Engineer: The target is an XRE family transcriptional regulator from Desulfuromonas: MSNEKSRRDIGLRLKEARNTLAMTQTAFSEPLGVRQSHISGIEKGEREPSDTLILLMEYHYGISRTWIKHGEGSMLLDKKHDDINLPQEQQRLLNAYSVAEDSIKYAALTMLENSAEKSQSAKKHK

The starting nanobody, numbered sequentially along the chain: QVQLQESGGGLVQPGGSLRLSCAASGLISSVRVVSWYRQAPGKERELVATTISNRDIEQYADSVKGRFTISRDNAKNTVSLQMNSLKPEDTAVYYCNLKEFVGRSIYDYWGQGTQVTVSS

This is the structural model for those sequences.
Amino acid sequence: MSNEKSRRDIGLRLKEARNTLAMTQTAFSEPLGVRQSHISGIEKGEREPSDTLILLMEYHYGISRTWIKHGEGSMLLDKKHDDINLPQEQQRLLNAYSVAEDSIKYAALTMLENSAEKSQSAKKHK
Amino acid sequence: QVQLQESGGGLVQPGGSLRLSCAASGLISSVRVVSWYRQAPGKERELVATTISNRDIEQYADSVKGRFTISRDNAKNTVSLQMNSLKPEDTAVYYCNLKEFVGRSIYDYWGQGTQVTVSS
């Protein structure tokens, strides 16, 4: 599967979800702890969202991880299907995130997204 | 079929308050995005506020932040817009928009509108 095609498809689905929620890129990015330009880059297919960002979009907005990654299933999770069996590491991340102060949430997300960008750039050079 | 009924509009003095309601019937899914739009004479319809059914997410147009509050009443299957500190510029027909997520489908419904007039 082409990384460029996959990034474009994910970006189109993210834009569709954000527009369906009637949100600007700025309003959408703020609870996720990323800049508006980060969302814009994903929507244009210039970068791939990290697994953490996808998990937080599900946490904050109910946007299905399976739908954003693969275009399968519903765009938004039904409340009855919100009991998701997550790997223990991801569940620990969400638990800690949910009780952290807003400044800590932002700092942690910024560190993770910066690391993901470096990893994506290294893959392109190899 | 899904039916939306807006209510709560009326005539109010500047600085006054109104509470709009959007009552829905015929829904078969609990996953919804509900928005309030408004349209003043000679202007395009504009977004006022949005709420998402399964999350504590509320968004507001800059022009109404701090004055308007969108809320849900689960018992009545109703979304409300509390409008405080009303200004003449808030005069418009207010429309409820509901997007219902049923499986992979998204169904888009509009109410008929309710008039809000802010005048001394």
């Amino acid at each position: 599967m082409s990384n460029e095609k996959s990034r474009r498809d994910i970006g189109l689905r993210l834009k569709e979800a954000r527009n369906t929620l009637a949100m600007t890129q700025t309003a959408f990015s703020e609870p996720l702890g990323v800049r508006q330009s980060h969302i814009s880059g994903i929507e244009k297919g210039e970068r791939e969202p990290s697994d953490t960002l996808i998990l937080l979009m599900e946490y904050h907005y109910g946007i299905s991880r399976t739908w954003i990654k693969h275009g399968e299933g519903s765009m938004l999770l039904d409340k009855k299907h919100d009991d998701i069996n997550l790997p223990q590491e991801q569940q620990r991340l969400l638990n800690a995130y949910s009780v952290a102060e807003d400044s800590i949430k932002y700092a942690a997300l910024t560190m993770l997204e910066n690391s993901a960008e470096k990893s994506q750039s290294a893959k392109k050079h190899k | 079929q899904v039916q939306l009924q807006e209510s709560g509009g009326g005539l109010v003095q500047p600085g006054g308050s109104l509470r709009l309601s959007c009552a829905a019937s015929g829904l078969i899914s609990s996953v919804r995005v509900v928005s309030w739009y408004r349209q003043a004479p000679g202007k395009e319809r504009e977004l006022v506020a949005t709420t998402i059914s399964n999350r504590d997410i509320e968004q507001y147009a800059d022009s109404v932040k701090g004055r308007f509050t969108i809320s849900r009443d689960n018992a009545k299957n109703t979304v409300s817009l509390q409008m405080n500190s009303l200004k003449p510029e808030d005069t418009a027909v207010y429309y409820c928009n509901l997007k219902e997520f049923v499986g992979r489908s998204i169904y888009d419904y509009w109410g008929q509108g309710t008039q809000v007039t802010v005048s001394s």

Analyst: All structures and outcomes here come from computational predictions, not measurements.

Engineer: In the nanobody's CDR2, Arg55 hydrogen-bonds to the backbone of target Glu58 and Tyr59; in CDR3, Gly103 bonds through its backbone to target Ser74. What affinity change is expected for Arg55→Val + Gly103→Ser?

Analyst: A large decrease, with no reliable pose. Valine cannot replace arginine's side-chain hydrogen bonds, though serine may share the blame.

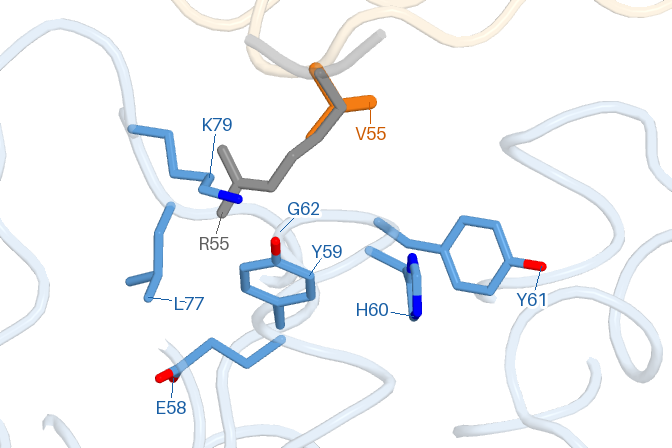
Arg55→Val near target Glu58 and Tyr59, with the old side chain gray, the new orange and target residues blue. Dashes in these pictures mark polar contacts in a single prediction; the text counts only contacts that most of the models share.

Engineer: CDR2's Ile52 touches target Leu21, and CDR3's Phe101 touches target Thr20, Met75 and Leu76. Ile52→Met + Phe101→Asn binds about like the starting baseline: true or false?

Analyst: False; predicted binding is far better, making this the baseline. Both new residues contact target Leu76, and Asn101 hydrogen-bonds to its backbone. A small polar group may suit that exposed backbone, but neither mutation is isolated.

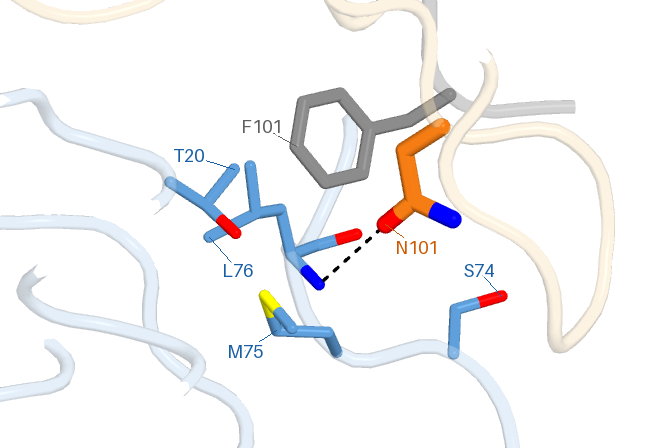
Phe101→Asn beside target Thr20, Met75 and Leu76.

Engineer: CDR1's Ser35 grazes target Ala22, while CDR2's Thr50 grazes target Leu21 and Ala22. Is Ser35→Val + Thr50→Tyr stronger or weaker?

Analyst: Much weaker in the prediction, without a convincing pose. There may be too little room for added bulk, particularly a ring.

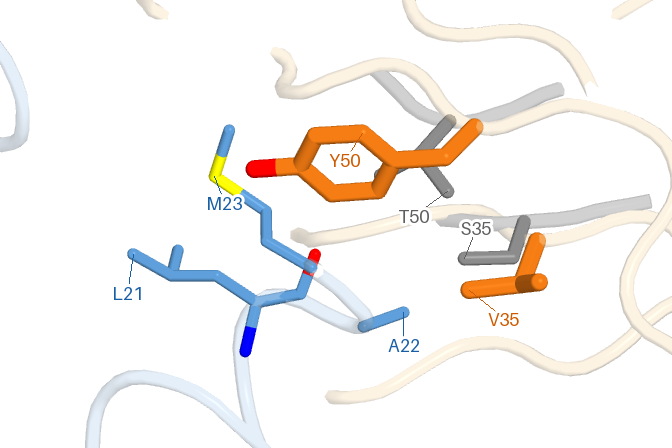
Ser35→Val + Thr50→Tyr near target Leu21 and Ala22.

Engineer: CDR1's Val33 rests on target Leu21, and CDR2's Asn54 bonds to the backbone of target Leu77 and Asp78. What is the net effect of Val33→Leu + Asn54→His?

Analyst: A large predicted loss, with placement uncertain. Either larger side chain could crowd the interface.

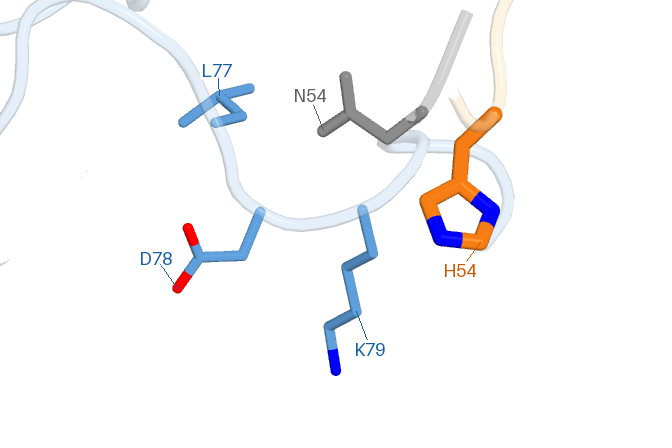
Asn54→His beside target Leu77 and Asp78.

Engineer: In CDR3, Lys99 lies against target Thr20 and Arg104 brushes target Gly73. How does Lys99→Trp + Arg104→Asn look?

Analyst: Very poor for modelled binding, and no dependable pose emerges. Rigid tryptophan perhaps cannot fit where flexible lysine does.

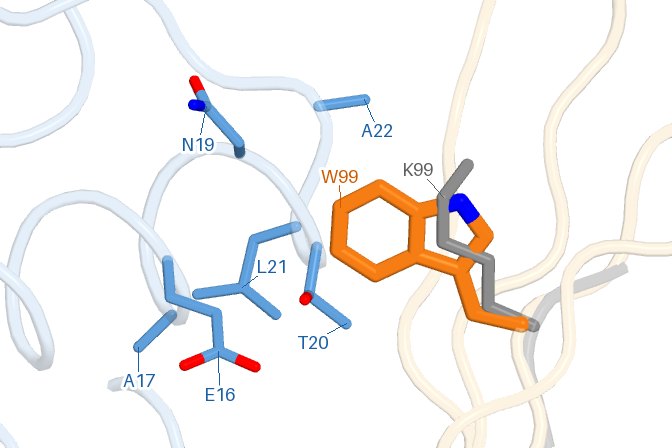
Lys99→Trp near target Thr20, with the mutant laid onto the earlier design's pose.

Engineer: Asn54 still has its two backbone partners, and CDR2's Ile57 contacts target Tyr61. Does Asn54→Thr + Ile57→Val favour binding or disfavour it?

Analyst: The prediction favours it, and both join the baseline. Thr54 gives up those bonds and sits against target Asp78, Val57 keeps target Tyr61, and Met52 shifts back to target Leu21. Compact side chains may fit better, though the contacts don't explain the gain.

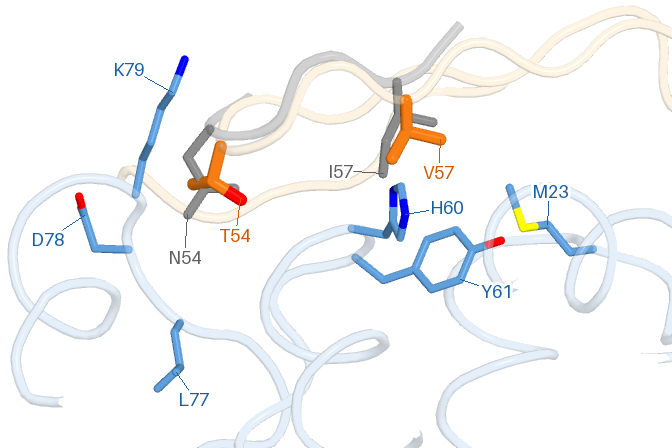
Asn54→Thr + Ile57→Val near target Asp78 and Tyr61.

Engineer: Thr54 now touches target Asp78, and Asn101 bonds to target Leu76's backbone. What change is expected from Thr54→Ala + Asn101→Ser?

Analyst: A large drop in affinity. Both still touch their partners, but Ser101 lacks the hydrogen bond, plausibly because it is too short.

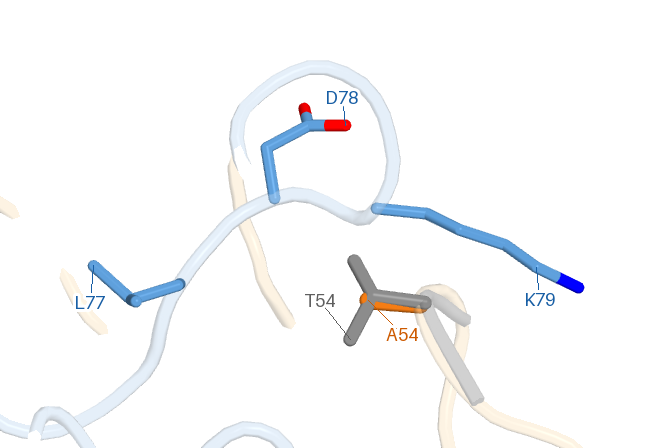
Thr54→Ala beside target Asp78.

Engineer: Arg104 skims target Gly71 and Gly73, while CDR3's Ile106 meets target Thr20 and Met75. Arg104→Phe + Ile106→Phe roughly matches the baseline: true or false?

Analyst: False; it is predicted to bind far worse. Phe104 settles on target Gly73 and Phe106 adds target Leu76, so the extra contact leaves the loss unexplained.

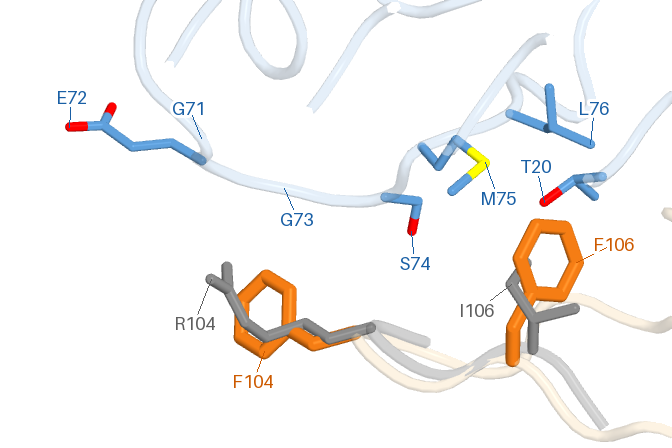
Arg104→Phe + Ile106→Phe near target Gly73, Thr20, Met75 and Leu76.

Engineer: Thr54 adjoins target Asp78. Arg55, besides its two bonds, lies along target His60, Tyr61 and Gly62. Is Thr54→Ile + Arg55→Thr stronger or weaker?

Analyst: Far weaker, as modelled. Ile54 moves to target Leu77, and Thr55 retains only target Tyr61. Losing arginine's reach and hydrogen bonds probably contributes.

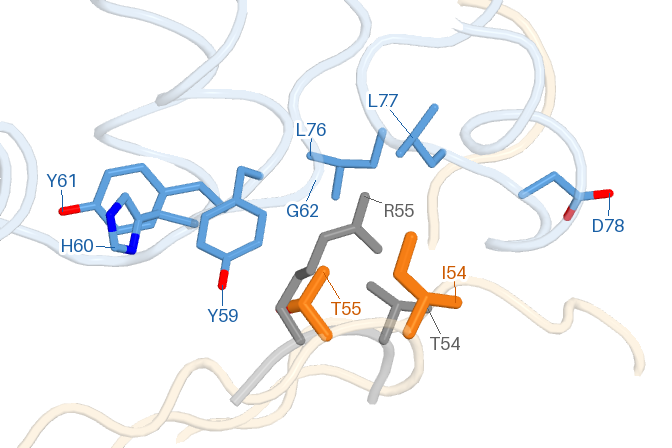
Thr54→Ile + Arg55→Thr near target Leu77 and Tyr61.

Engineer: Gly103 bonds to target Ser74, and Ile106 covers target Thr20 and Met75. What is the net effect of Gly103→Asp + Ile106→Arg?

Analyst: A large computed loss. Arg106 leaves its patch for a salt bridge with target Glu16, while Asp103 and the unchanged Asn101 lose their hydrogen bonds. The charge pair apparently cannot compensate.

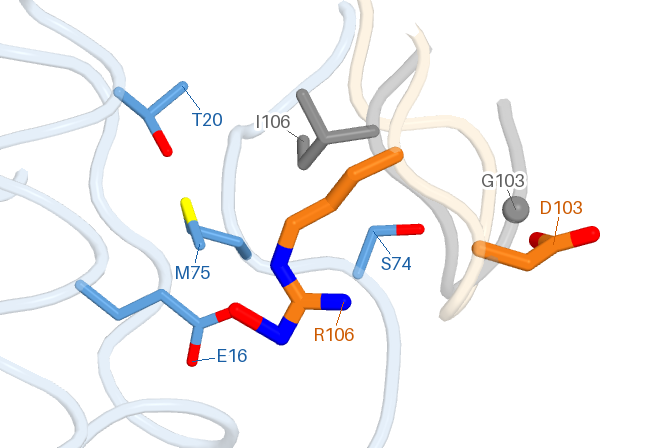
Gly103→Asp + Ile106→Arg near target Ser74, Met75 and Glu16.

Engineer: CDR1's Arg32 has no consistent target contact, and CDR2's Gln59 touches target Met23. How does Arg32→Tyr + Gln59→His look?

Analyst: Promising: predicted binding improves, so this becomes the baseline. Tyr32 also lacks lasting contact, and His59 keeps target Met23. Thr50 gains a bond to target Leu21's backbone and Met52 regains target Leu76, suggesting an indirect benefit.

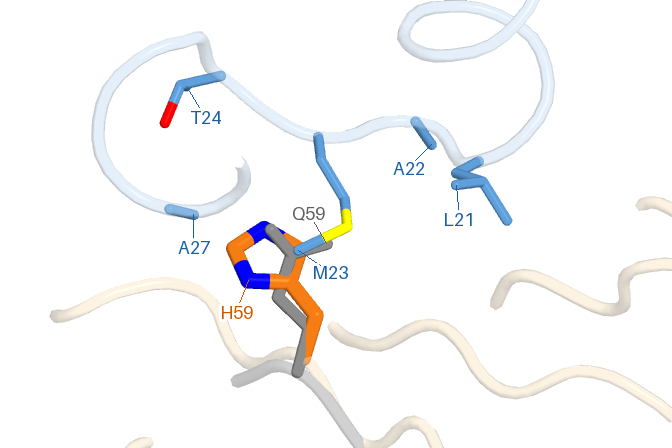
Gln59→His beside target Met23.

Engineer: Arg55 bonds to the backbone at target Glu58 and Tyr59, and Asn101 at target Leu76. Does Arg55→Lys + Asn101→Tyr favour binding?

Analyst: The prediction strongly disfavours it. Of arginine's two bonds, Lys55 keeps only target Tyr59. Tyr101 bonds to target Thr20 instead of Leu76, and Thr50 loses its bond. Positive charge alone may not replace arginine's branched set of donors.

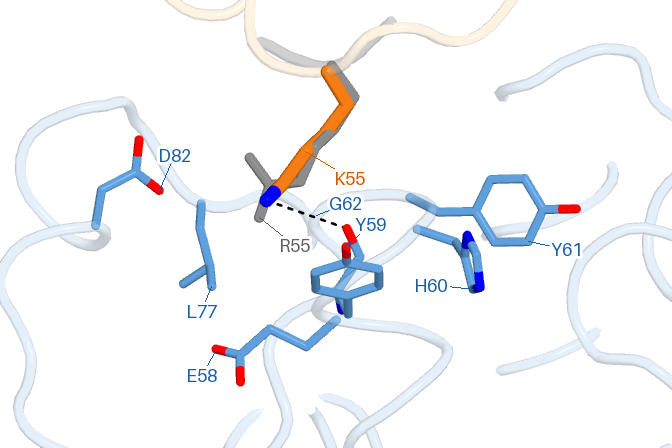
Arg55→Lys near target Glu58 and Tyr59.

Engineer: With Thr54 against target Asp78 and Arg55 holding target Glu58 and Tyr59, what is expected from Thr54→Arg + Arg55→Leu?

Analyst: Lower affinity. Arg54 forms a salt bridge with target Asp78, but Leu55 merely touches target Tyr61. The bridge seemingly cannot repay the lost bonds and packing.

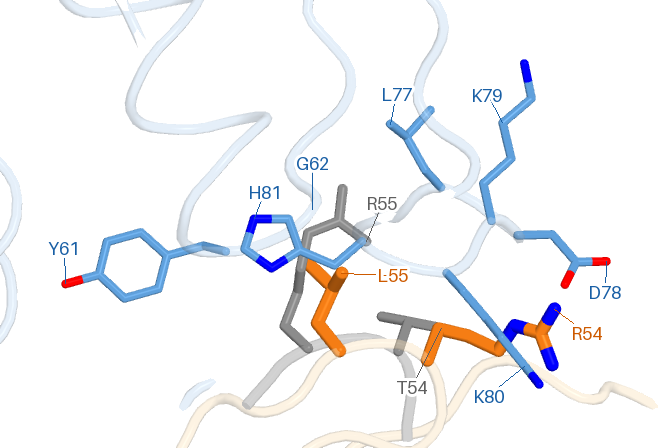
Thr54→Arg + Arg55→Leu near target Asp78 and Tyr61.

Engineer: Val57 contacts target Tyr61, and Gly103 bonds to target Ser74. Val57→Gln + Gly103→Ser binds about like the baseline: true or false?

Analyst: False; modelled binding is worse. Gln57 adds a hydrogen bond to target His60, and Ser103 keeps the backbone bond. However, Val33 loses target Thr20 and Met52 loses target Leu76, so nonpolar packing may suffer.

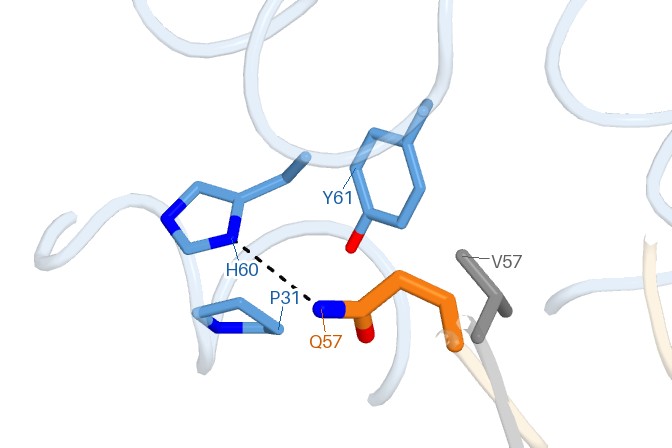
Val57→Gln beside target His60 and Tyr61.

Engineer: Arg55 spans target Glu58 to Gly62, and His59 touches target Met23. Is Arg55→Trp + His59→Met stronger or weaker?

Analyst: Weaker, by prediction. Trp55 retains both backbone bonds and reaches target Leu77, Lys79 and Lys80, while Met59 keeps target Met23. But Thr50's bond disappears, so preserving position 55's bonds seems insufficient.

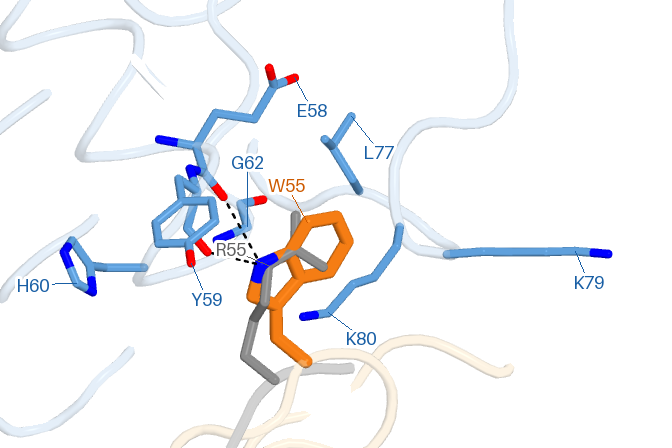
Arg55→Trp near target Glu58, Tyr59, Leu77, Lys79 and Lys80.

Engineer: Which design comes out best?

Analyst: The one carrying Arg32→Tyr + Ile52→Met + Asn54→Thr + Ile57→Val + Gln59→His + Phe101→Asn. It has a confidently modelled interface and is predicted to bind far better than the start: QVQLQESGGGLVQPGGSLRLSCAASGLISSVYVVSWYRQAPGKERELVATTMSTRDVEHYADSVKGRFTISRDNAKNTVSLQMNSLKPEDTAVYYCNLKENVGRSIYDYWGQGTQVTVSS

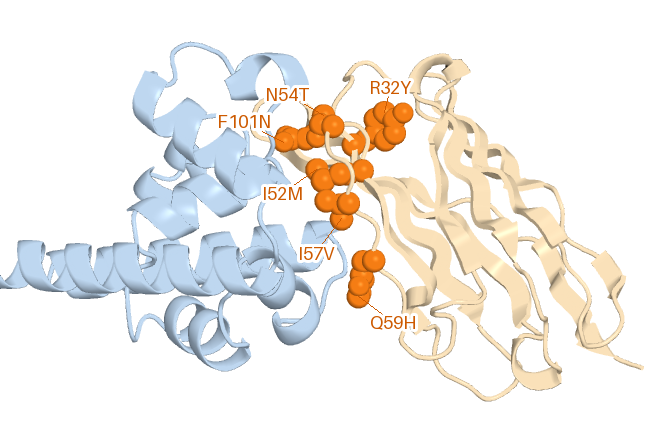
The final complex, with the target pale blue, the binder pale orange and changed side chains as orange spheres.

Engineer: What does this target want from a binder?

Analyst: The predictions favour hydrogen bonds to its backbone: from Arg55 to target Glu58 and Tyr59, from Asn101 to target Leu76, and from a small Thr50 to target Leu21. Gly103's backbone adds a bond to target Ser74.

Around these, they favour modest nonpolar side chains: Val33 and Met52 on target Leu21, Val57 on target Tyr61, and Ile106 on target Met75. Compact Thr54 suits target Asp78, and His59 suits target Met23.

They disfavour mutants that replace Arg55, Asn101 or Gly103, put rings at 50, 99 or 106, or trade existing contacts for salt bridges. Because every mutant changes two residues, each single-position preference remains an inference.